# Designing a minibinder for a Rieske (2Fe-2S) protein

The target is a Rieske (2Fe-2S) protein from Actinomycetota.

Target sequence: MGRLMPVESESTGGEGTGLTSVDLGPADLADGELREATAAGLSLVVARTGDNYVAFETWCTHDECPLSDGWLEGEAIRCACHGALFSLVDGSALEGPAIDPIAVVTASVTTDRRVVADLSTLRS

Starting binder sequence: PEEEEIEEIDKIMEKAMPKYAPHVKKLLHKPRGVEMFINFIANLALSSGEEREESLRAIEELRKSKVKRVREIGELIVEKYEELKAQ

Co-folded model of the target and the binder:
């Protein structure tokens, strides 16, 4: 269930399926802070870098370690378990032991101070 | 871990690995934080360059600590390092 594959719904032609844009909670993180979130059956981490928010999959691709226990280093996330480093720009593995990228999505803040993300921009 | 143990580890980390010290301090307050710390340092000790050298110095200082539990953690890091190296 921690896999970063959204639940496929029936193909509808309308906007507002409810699964393409999700609310990841309040926009109340301090700079550099992380928070776990669950949306559309996916386990995600929400992070604040400067004035921007980003969301990414919870699980480090090297091992099943939660990136929510890690920390930000600029625009990258450092896994606490074995020291892997991933870009939050494109998800690529920057420093091992991980090789495979993580899924990242850009989030935005609404006028109601909620973090929202379009999960269709995660993995295909 | 007890607060005295965390403060001793933090002191060692601030000297040996200042980039990581504040993150390790927070990590040690989490469930399974000591296990994660052990794995993290052991893996950096298997890497190369500055991070390897810094982690090896940190391990040395942990093993010499006046605090018994901190010395034990230093020995567990060595055990993990040897386990990983043998693979």
């Amino acid at each position: 269930m921690g896999r970063l594959m959204p639940v496929e719904s029936e193909s509808t032609g309308g906007e507002g399926t409810g699964l393409t844009s999700v609310d990841l909670g309040p926009a109340d993180l301090a700079d550099g802070e992380l928070r776990e979130a669950t949306a559309a059956g996916l386990s995600l981490v929400v992070a604040r870098t400067g004035d921007n928010y980003v969301a990414f999959e919870t699980w480090c691709t090297h091992d099943e370690c939660p990136l929510s226990d890690g920390w930000l280093e600029g625009e990258a996330i450092r896994c606490a378990c074995h020291g892997a480093l991933f870009s939050l720009v494109d998800g690529s593995a920057l420093e091992g032991p991980a090789i495979d990228p993580i899924a990242v999505v850009t989030a935005s803040v609404t006028t109601d101070r909620r973090v929202v993300a379009d999960l269709s921009t995660l993995r295909s | 871990p007890e607060e005295e143990e965390i403060e001793e580890i933090d002191k060692i980390m601030e000297k040996a690995m200042p980039k990581y010290a504040p993150h390790v301090k927070k990590l040690l307050h989490k469930p399974r934080g000591v296990e994660m710390f052990i794995n993290f340092i052991a893996n950096l000790a298997l890497s190369s360059g500055e991070e390897r050298e810094e982690s090896l110095r940190a391990i040395e200082e942990l093993r010499k600590s006046k605090v018994k539990r901190v010395r034990e953690i230093g020995e567990l890091i060595v055990e993990k390092y040897e386990e990983l190296k043998a693979q």

Every structure and binding outcome here is a computational prediction, not a measurement.

## Candidate 1

We need a binder at least as good as the starting design. Does swapping its histidine 23 to leucine clear that bar?

Result: No, it is predicted to fall short. In the binder's helix 2, His23 rests against the target's Trp71, while the leucine version cannot be placed reliably. A flat ring may suit that tryptophan better than a branched chain does.

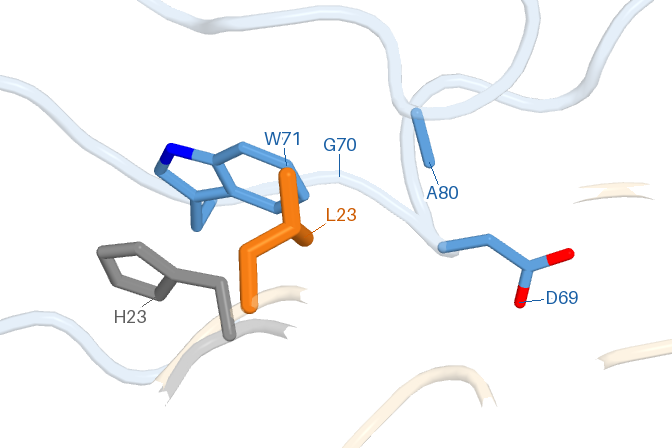
Histidine 23 to leucine, overlaid on the earlier pose near the target's Trp71, with the old side chain gray, the new one orange and target residues blue. These views use one predicted model apiece and draw its polar contacts as dashes; the text counts only contacts that most of the models share.

## Candidate 2

How does a candidate with methionine 36 to tryptophan and asparagine 43 to tyrosine stack up against the starting design?

Result: Ahead of it in predicted binding, so both helix 3 swaps carry forward. Met36 touches the target's Asp69, while Trp36 also reaches Pro66 and Cys81. Tyr43 keeps the asparagine's contact with the target's His82 and adds Pro97. Larger rings plausibly cover more surface, though this pair alone cannot show which matters.

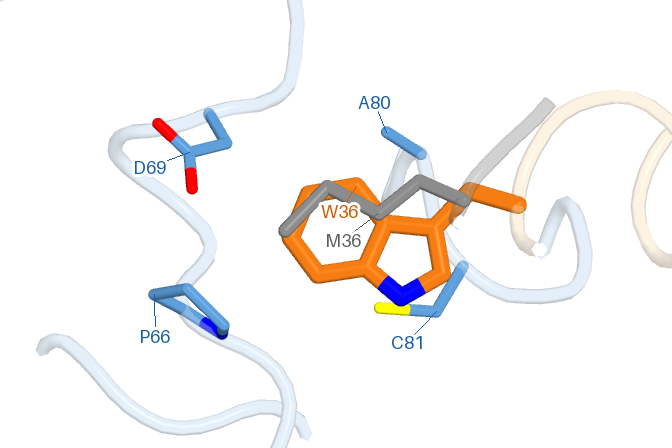
Methionine 36 to tryptophan, with the target's Pro66, Asp69, Ala80 and Cys81.

## Candidate 3

Would tyrosine 43 to arginine be a step backward from the best design so far?

Result: Yes, predicted binding worsens. Tyr43 lies against the target's His82 and Pro97, but with arginine no dependable pose emerges. A flexible, charged chain may be a poorer partner for those rings.

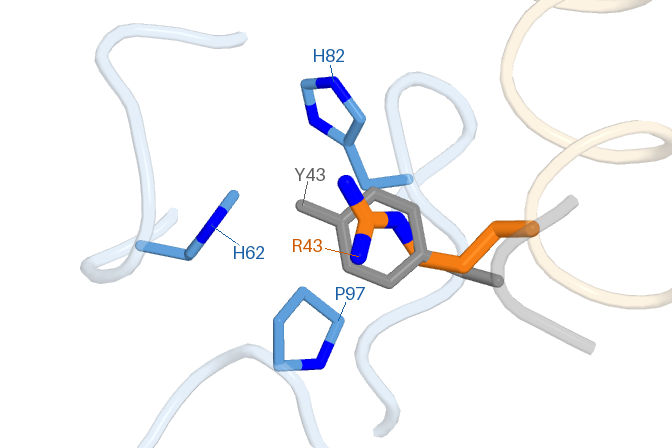
Tyrosine 43 to arginine, with the target's His62, His82 and Pro97.

## Candidate 4

Could lysine 19 to glutamate with lysine 30 to methionine boost affinity?

Result: No, predicted affinity drops sharply, and the binder's placement becomes uncertain. Lys19, in helix 2, forms a salt bridge with the target's Glu73 despite the nearby positive Arg78. Lys30, in a loop, forms one with the target's Asp69. Neither replacement can pair with an acid this way, so either could be responsible.

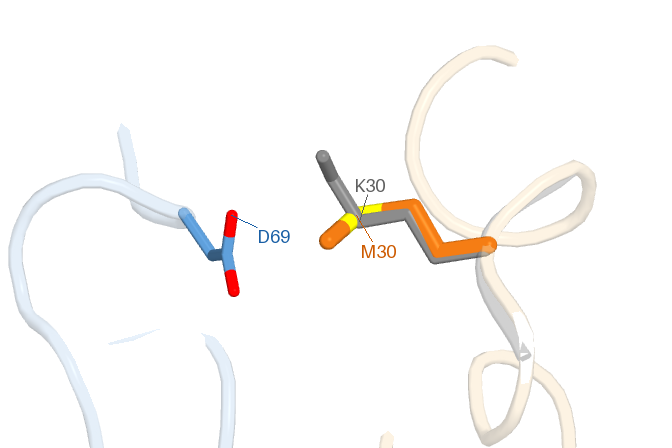
Lysine 30 to methionine, overlaid on the earlier pose beside the target's Asp69.

## Candidate 5

Would tyrosine 20 to leucine make binding weaker or stronger than in the best design so far?

Result: Much weaker, the prediction suggests. Tyr20, in helix 2, leans on the target's Trp71 and hydrogen-bonds to Arg78. The leucine candidate finds no convincing pose, possibly because this site needs a broad aromatic face.

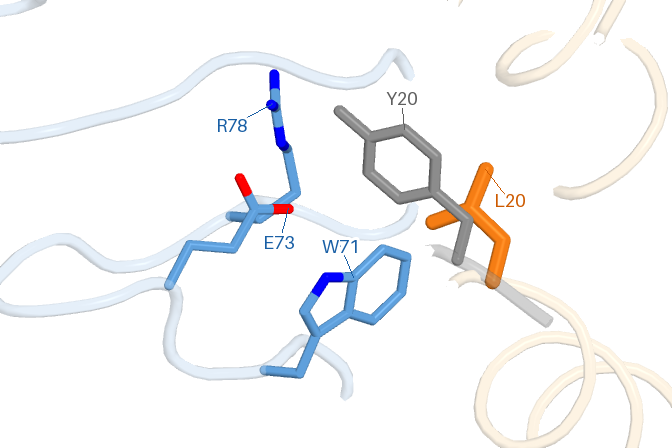
Tyrosine 20 to leucine, with the target's Trp71, Glu73 and Arg78.

## Candidate 6

Does leucine 27 to tyrosine with tryptophan 36 to valine strengthen or weaken the complex?

Result: It greatly weakens the modelled complex, leaving the pose unresolved. Leu27, in helix 2, touches the target's Ala80, and Trp36 spans Pro66, Asp69 and Cys81. Tyrosine might crowd the first site, or valine might be too short for the second.

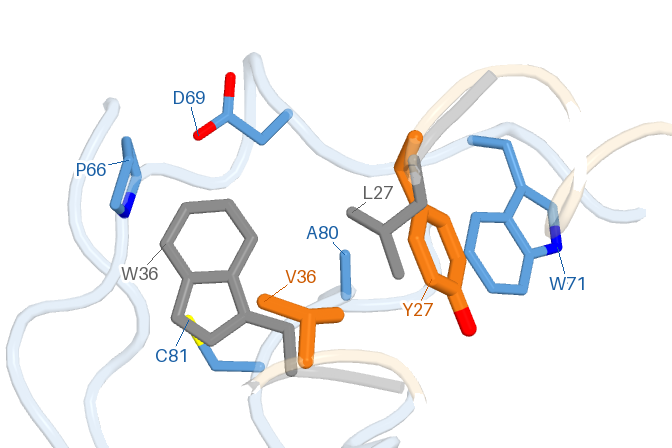
Tryptophan 36 to valine and leucine 27 to tyrosine, with the target's Pro66, Asp69, Trp71, Ala80 and Cys81.

## Candidate 7

We need to at least match the best design so far. Does tyrosine 43 to leucine with glutamate 51 to arginine manage that?

Result: No, it is predicted to fall far short. Glu51, in helix 4, sits near the target's like-charged Glu95, so arginine looks attractive on paper. But the tyrosine that meets the target's His82 and Pro97 is gone too, and without a trustworthy pose the contacts cannot explain the loss.

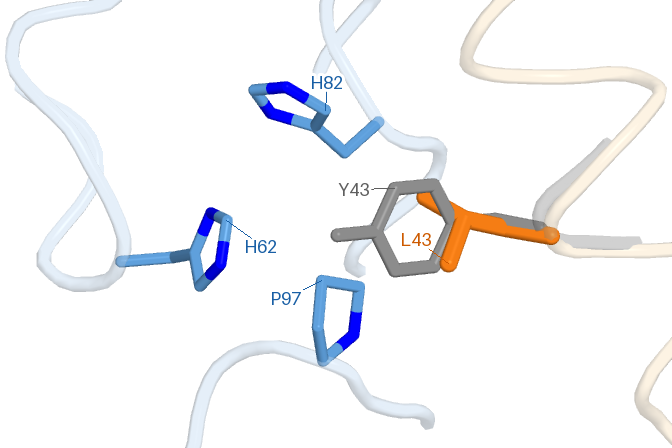
Tyrosine 43 to leucine, overlaid on the earlier pose near the target's His62, His82 and Pro97.

## Candidate 8

How does lysine 19 to tyrosine with tryptophan 36 to tyrosine compare with the best design so far?

Result: It falls behind in predicted binding. Tyr19 touches the target's Glu73 but cannot keep the salt bridge. Tyr36 retains the target's Cys81 while losing Pro66 and Asp69. Either the missing charge or the smaller ring could account for the decline.

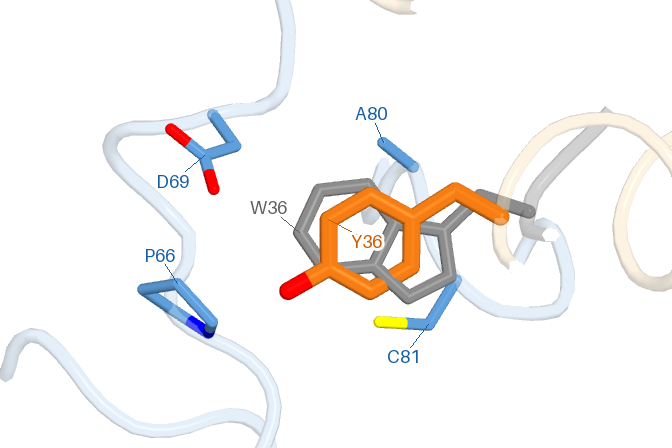
Tryptophan 36 to tyrosine, with the target's Pro66, Asp69, Ala80 and Cys81.

## Candidate 9

Would tyrosine 43 to valine set the binder back?

Result: Yes, binding is expected to worsen, and the docking is uncertain. Valine is short, nonpolar and a poor helix former, so it may fit badly where tyrosine meets the target's His82 and Pro97.

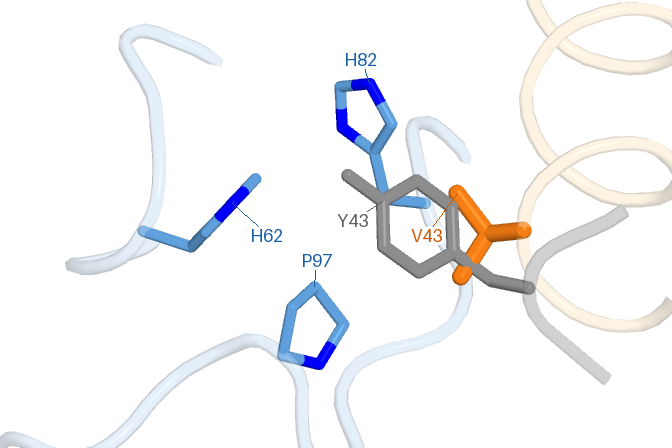
Tyrosine 43 to valine, with the target's His62, His82 and Pro97.

## Candidate 10

Could phenylalanine 40 to glutamate with tyrosine 43 to phenylalanine raise affinity?

Result: No, computed affinity falls steeply, with no settled pose. Phe40, in helix 3, nestles against the target's Trp71, Arg78 and Gly83, where burying a charge could be costly. Position 43 keeps its ring but loses its hydroxyl, which may also contribute.

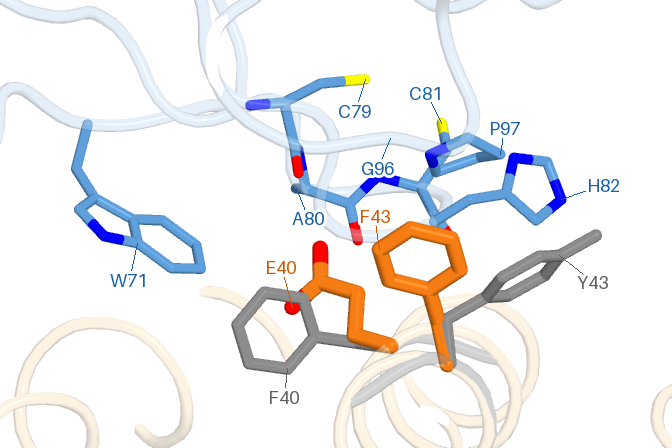
Phenylalanine 40 to glutamate and tyrosine 43 to phenylalanine, overlaid on the earlier pose near the target's Trp71, Ala80, His82 and Pro97.

## Candidate 11

Would tyrosine 43 to asparagine make binding weaker or stronger?

Result: Probably neither; the predictions are roughly equal, and Tyr43 stays. Asn43 keeps the target's His82 but loses Pro97, so that contact seems dispensable. This candidate differs from the start only by Trp36, which points to the tryptophan as the main source of candidate 2's gain.

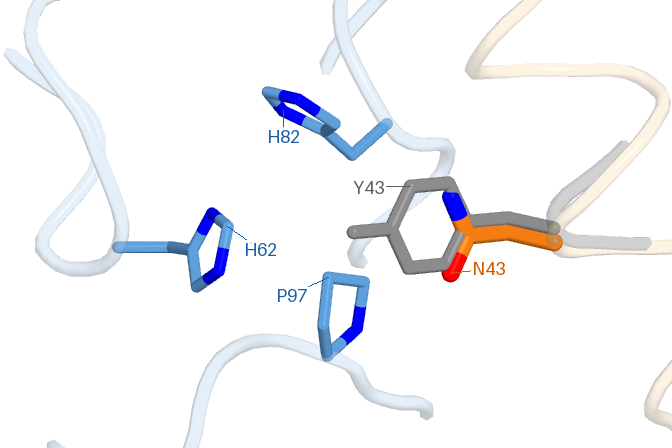
Tyrosine 43 to asparagine, with the target's His62, His82 and Pro97.

## Candidate 12

Does leucine 44 to lysine with glutamate 51 to asparagine strengthen or weaken the complex?

Result: It greatly strengthens the predicted complex, and both swaps carry forward. Leu44, in helix 3, has no lasting target contact, whereas Lys44 forms a salt bridge with the target's Glu95, despite lying near Arg78. Asn51 makes no stable contact but removes a negative charge from beside that same Glu95. Added attraction and relieved repulsion may both help.

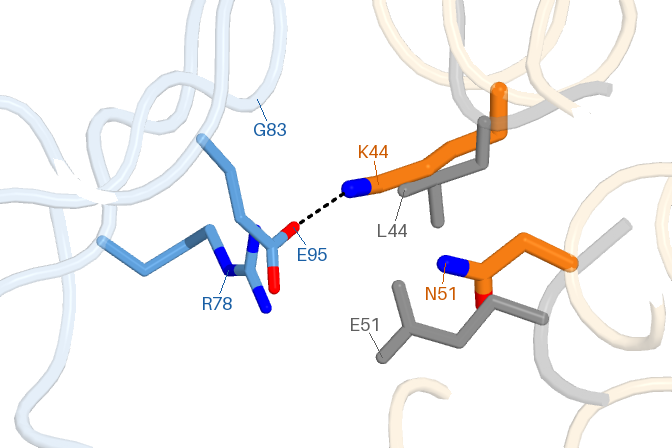
Leucine 44 to lysine and glutamate 51 to asparagine, with the target's Arg78, Gly83 and Glu95.

## Candidate 13

The bar is again the best design so far. Does histidine 23 to isoleucine with lysine 30 to arginine clear it?

Result: No, it misses widely in the prediction and has no reliable pose. Arginine preserves the charge that pairs with the target's Asp69, though in a different shape. Isoleucine removes the ring beside the target's Trp71, echoing candidate 1, but neither swap is isolated here.

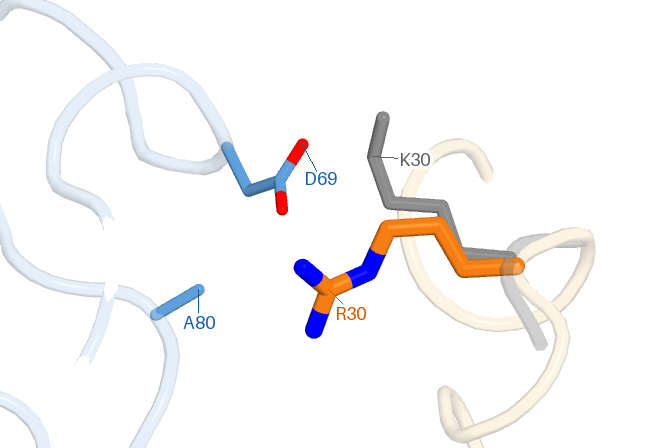
Lysine 30 to arginine, overlaid on the earlier pose near the target's Asp69 and Ala80.

## Candidate 14

How does tyrosine 20 to phenylalanine with phenylalanine 40 to isoleucine stack up against the best design so far?

Result: It comes out ahead in predicted binding, and both swaps are kept. Phe20 stays on the target's Trp71 but gives up Arg78, hydrogen bond included. Ile40 meets the target's Ala80 and His82 instead of Trp71, Arg78 and Gly83.

Elsewhere, the binder's Asn39 and Asn51 gain hydrogen bonds to the target's Cys81 backbone and Glu95, respectively. The binder's Lys19 leaves Glu73 and Arg78, and its Leu27 leaves Ala80. The binder seems to settle differently, and neither swap can take sole credit.

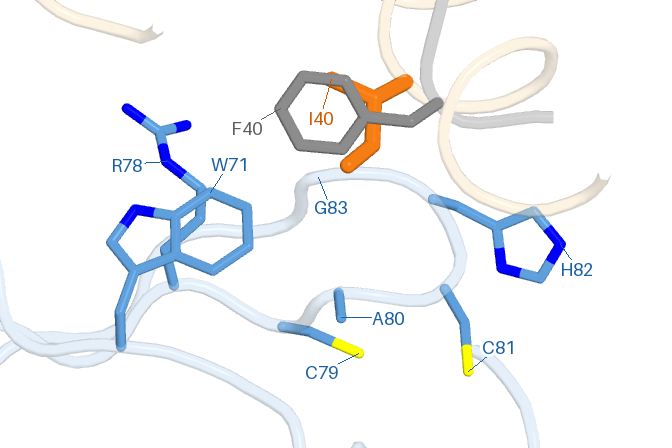
Phenylalanine 40 to isoleucine, with the target's Trp71, Arg78, Ala80, His82 and Gly83.

## Candidate 15

Would phenylalanine 20 to tryptophan be a step backward?

Result: No, it is a predicted step forward, and Trp20 is kept. The larger ring contacts both Trp71 and Arg78 of the target. The binder's Lys44 now also touches the target's Gly83 and hydrogen-bonds to the Gly83 and Gly96 backbones. These gains apparently outweigh losing the binder's Asn39 hydrogen bond and Lys30's close packing against the target's Asp69.

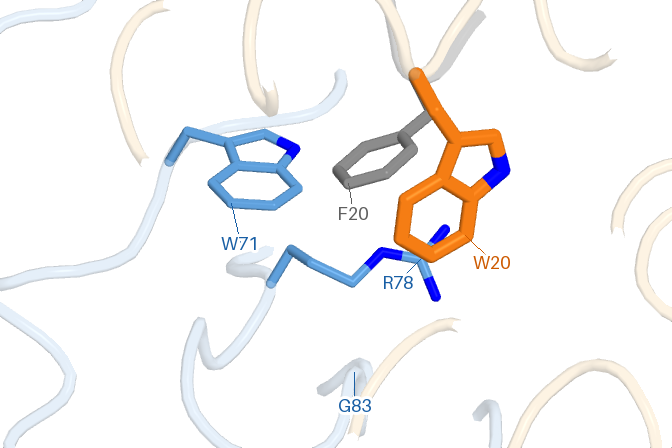
Phenylalanine 20 to tryptophan, with the target's Trp71, Arg78 and Gly83.

## Candidate 16

Could tyrosine 43 to arginine with asparagine 51 to threonine boost affinity?

Result: No, it is predicted to cut affinity sharply. Arg43 still touches the target's His82 and Pro97, but Thr51 loses the hydrogen bond to Glu95. The binder's Lys44 also lets go of the target's Gly83 and Gly96, while its Lys30 packing and Asn39 hydrogen bond return. Arginine is unfavorable alone in candidate 3, so it may share responsibility.

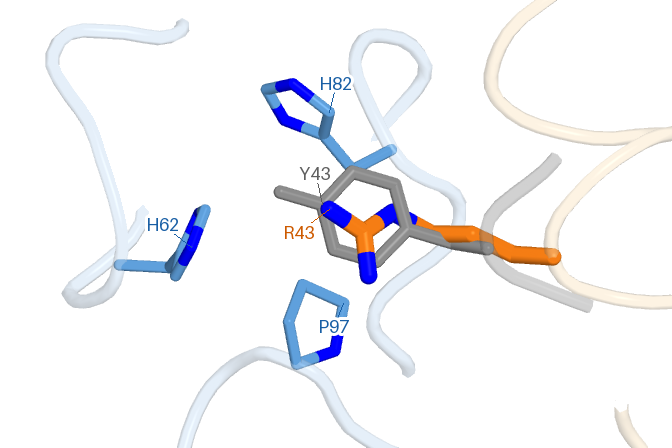
Tyrosine 43 to arginine, with the target's His62, His82 and Pro97.

## Candidate 17

Would tryptophan 20 to glutamine bind more weakly or more strongly than the best design so far?

Result: Far more weakly, according to the prediction. Gln20 only grazes the target's Trp71, Glu73 and Arg78. The binder's Lys44 again loses the target's Gly83 and Gly96, and a new hydrogen bond from its Lys30 to the target's Asp69 backbone does not compensate. As with leucine, the missing aromatic face is the likely cause.

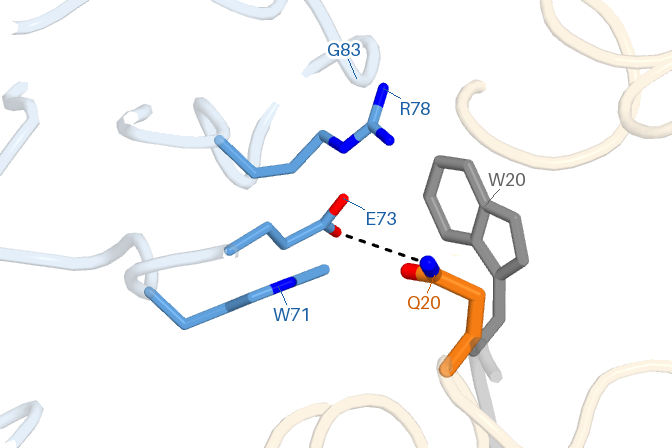
Tryptophan 20 to glutamine, with the target's Trp71, Glu73, Arg78 and Gly83.

## What this target wants

Candidate 15 is the best overall, with a confidently modelled interface and much better predicted binding than the start. Its changed residues are Trp20, Trp36, Ile40, Tyr43, Lys44 and Asn51.

Final binder sequence: PEEEEIEEIDKIMEKAMPKWAPHVKKLLHKPRGVEWFINIIAYKALSSGENREESLRAIEELRKSKVKRVREIGELIVEKYEELKAQ

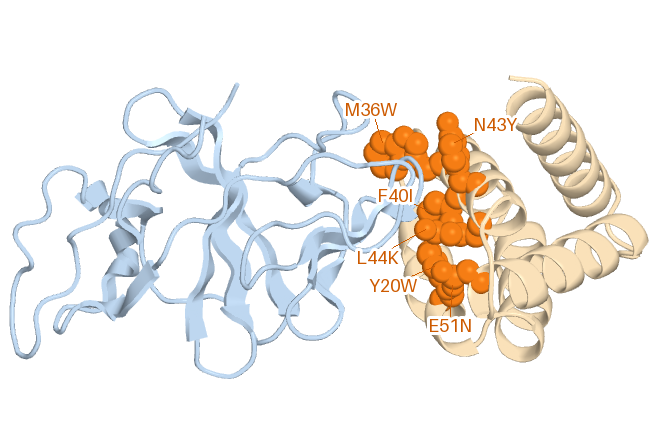
The final complex, with the target pale blue, the binder pale orange and side chains that differ from the start as orange spheres.

The predictions favor large aromatic side chains at two binder positions. At 20, tryptophan covers the target's Trp71 and Arg78, while leucine and glutamine fare badly. At 36, tryptophan ends up across the target's Asp69, Ala80 and Cys81. Nearby, they favor keeping the binder's His23 against the target's Trp71, and nonpolar isoleucine at 40 against the target's Ala80 and His82.

Beside the target's His82, position 43 does best with an uncharged side chain bearing a polar group, either tyrosine or asparagine. Arginine and valine there are best avoided.

Around the target's acids, the predictions favor Lys30 facing Asp69, and Lys44 with neutral Asn51 facing Glu95. Lys44 also reaches the target's backbone at Gly83 and Gly96. Negative charge at 40 or 51 and smaller residues at 36 look unfavorable, although those lessons, like the preferences at 30, 40, 44 and 51, rest on paired swaps.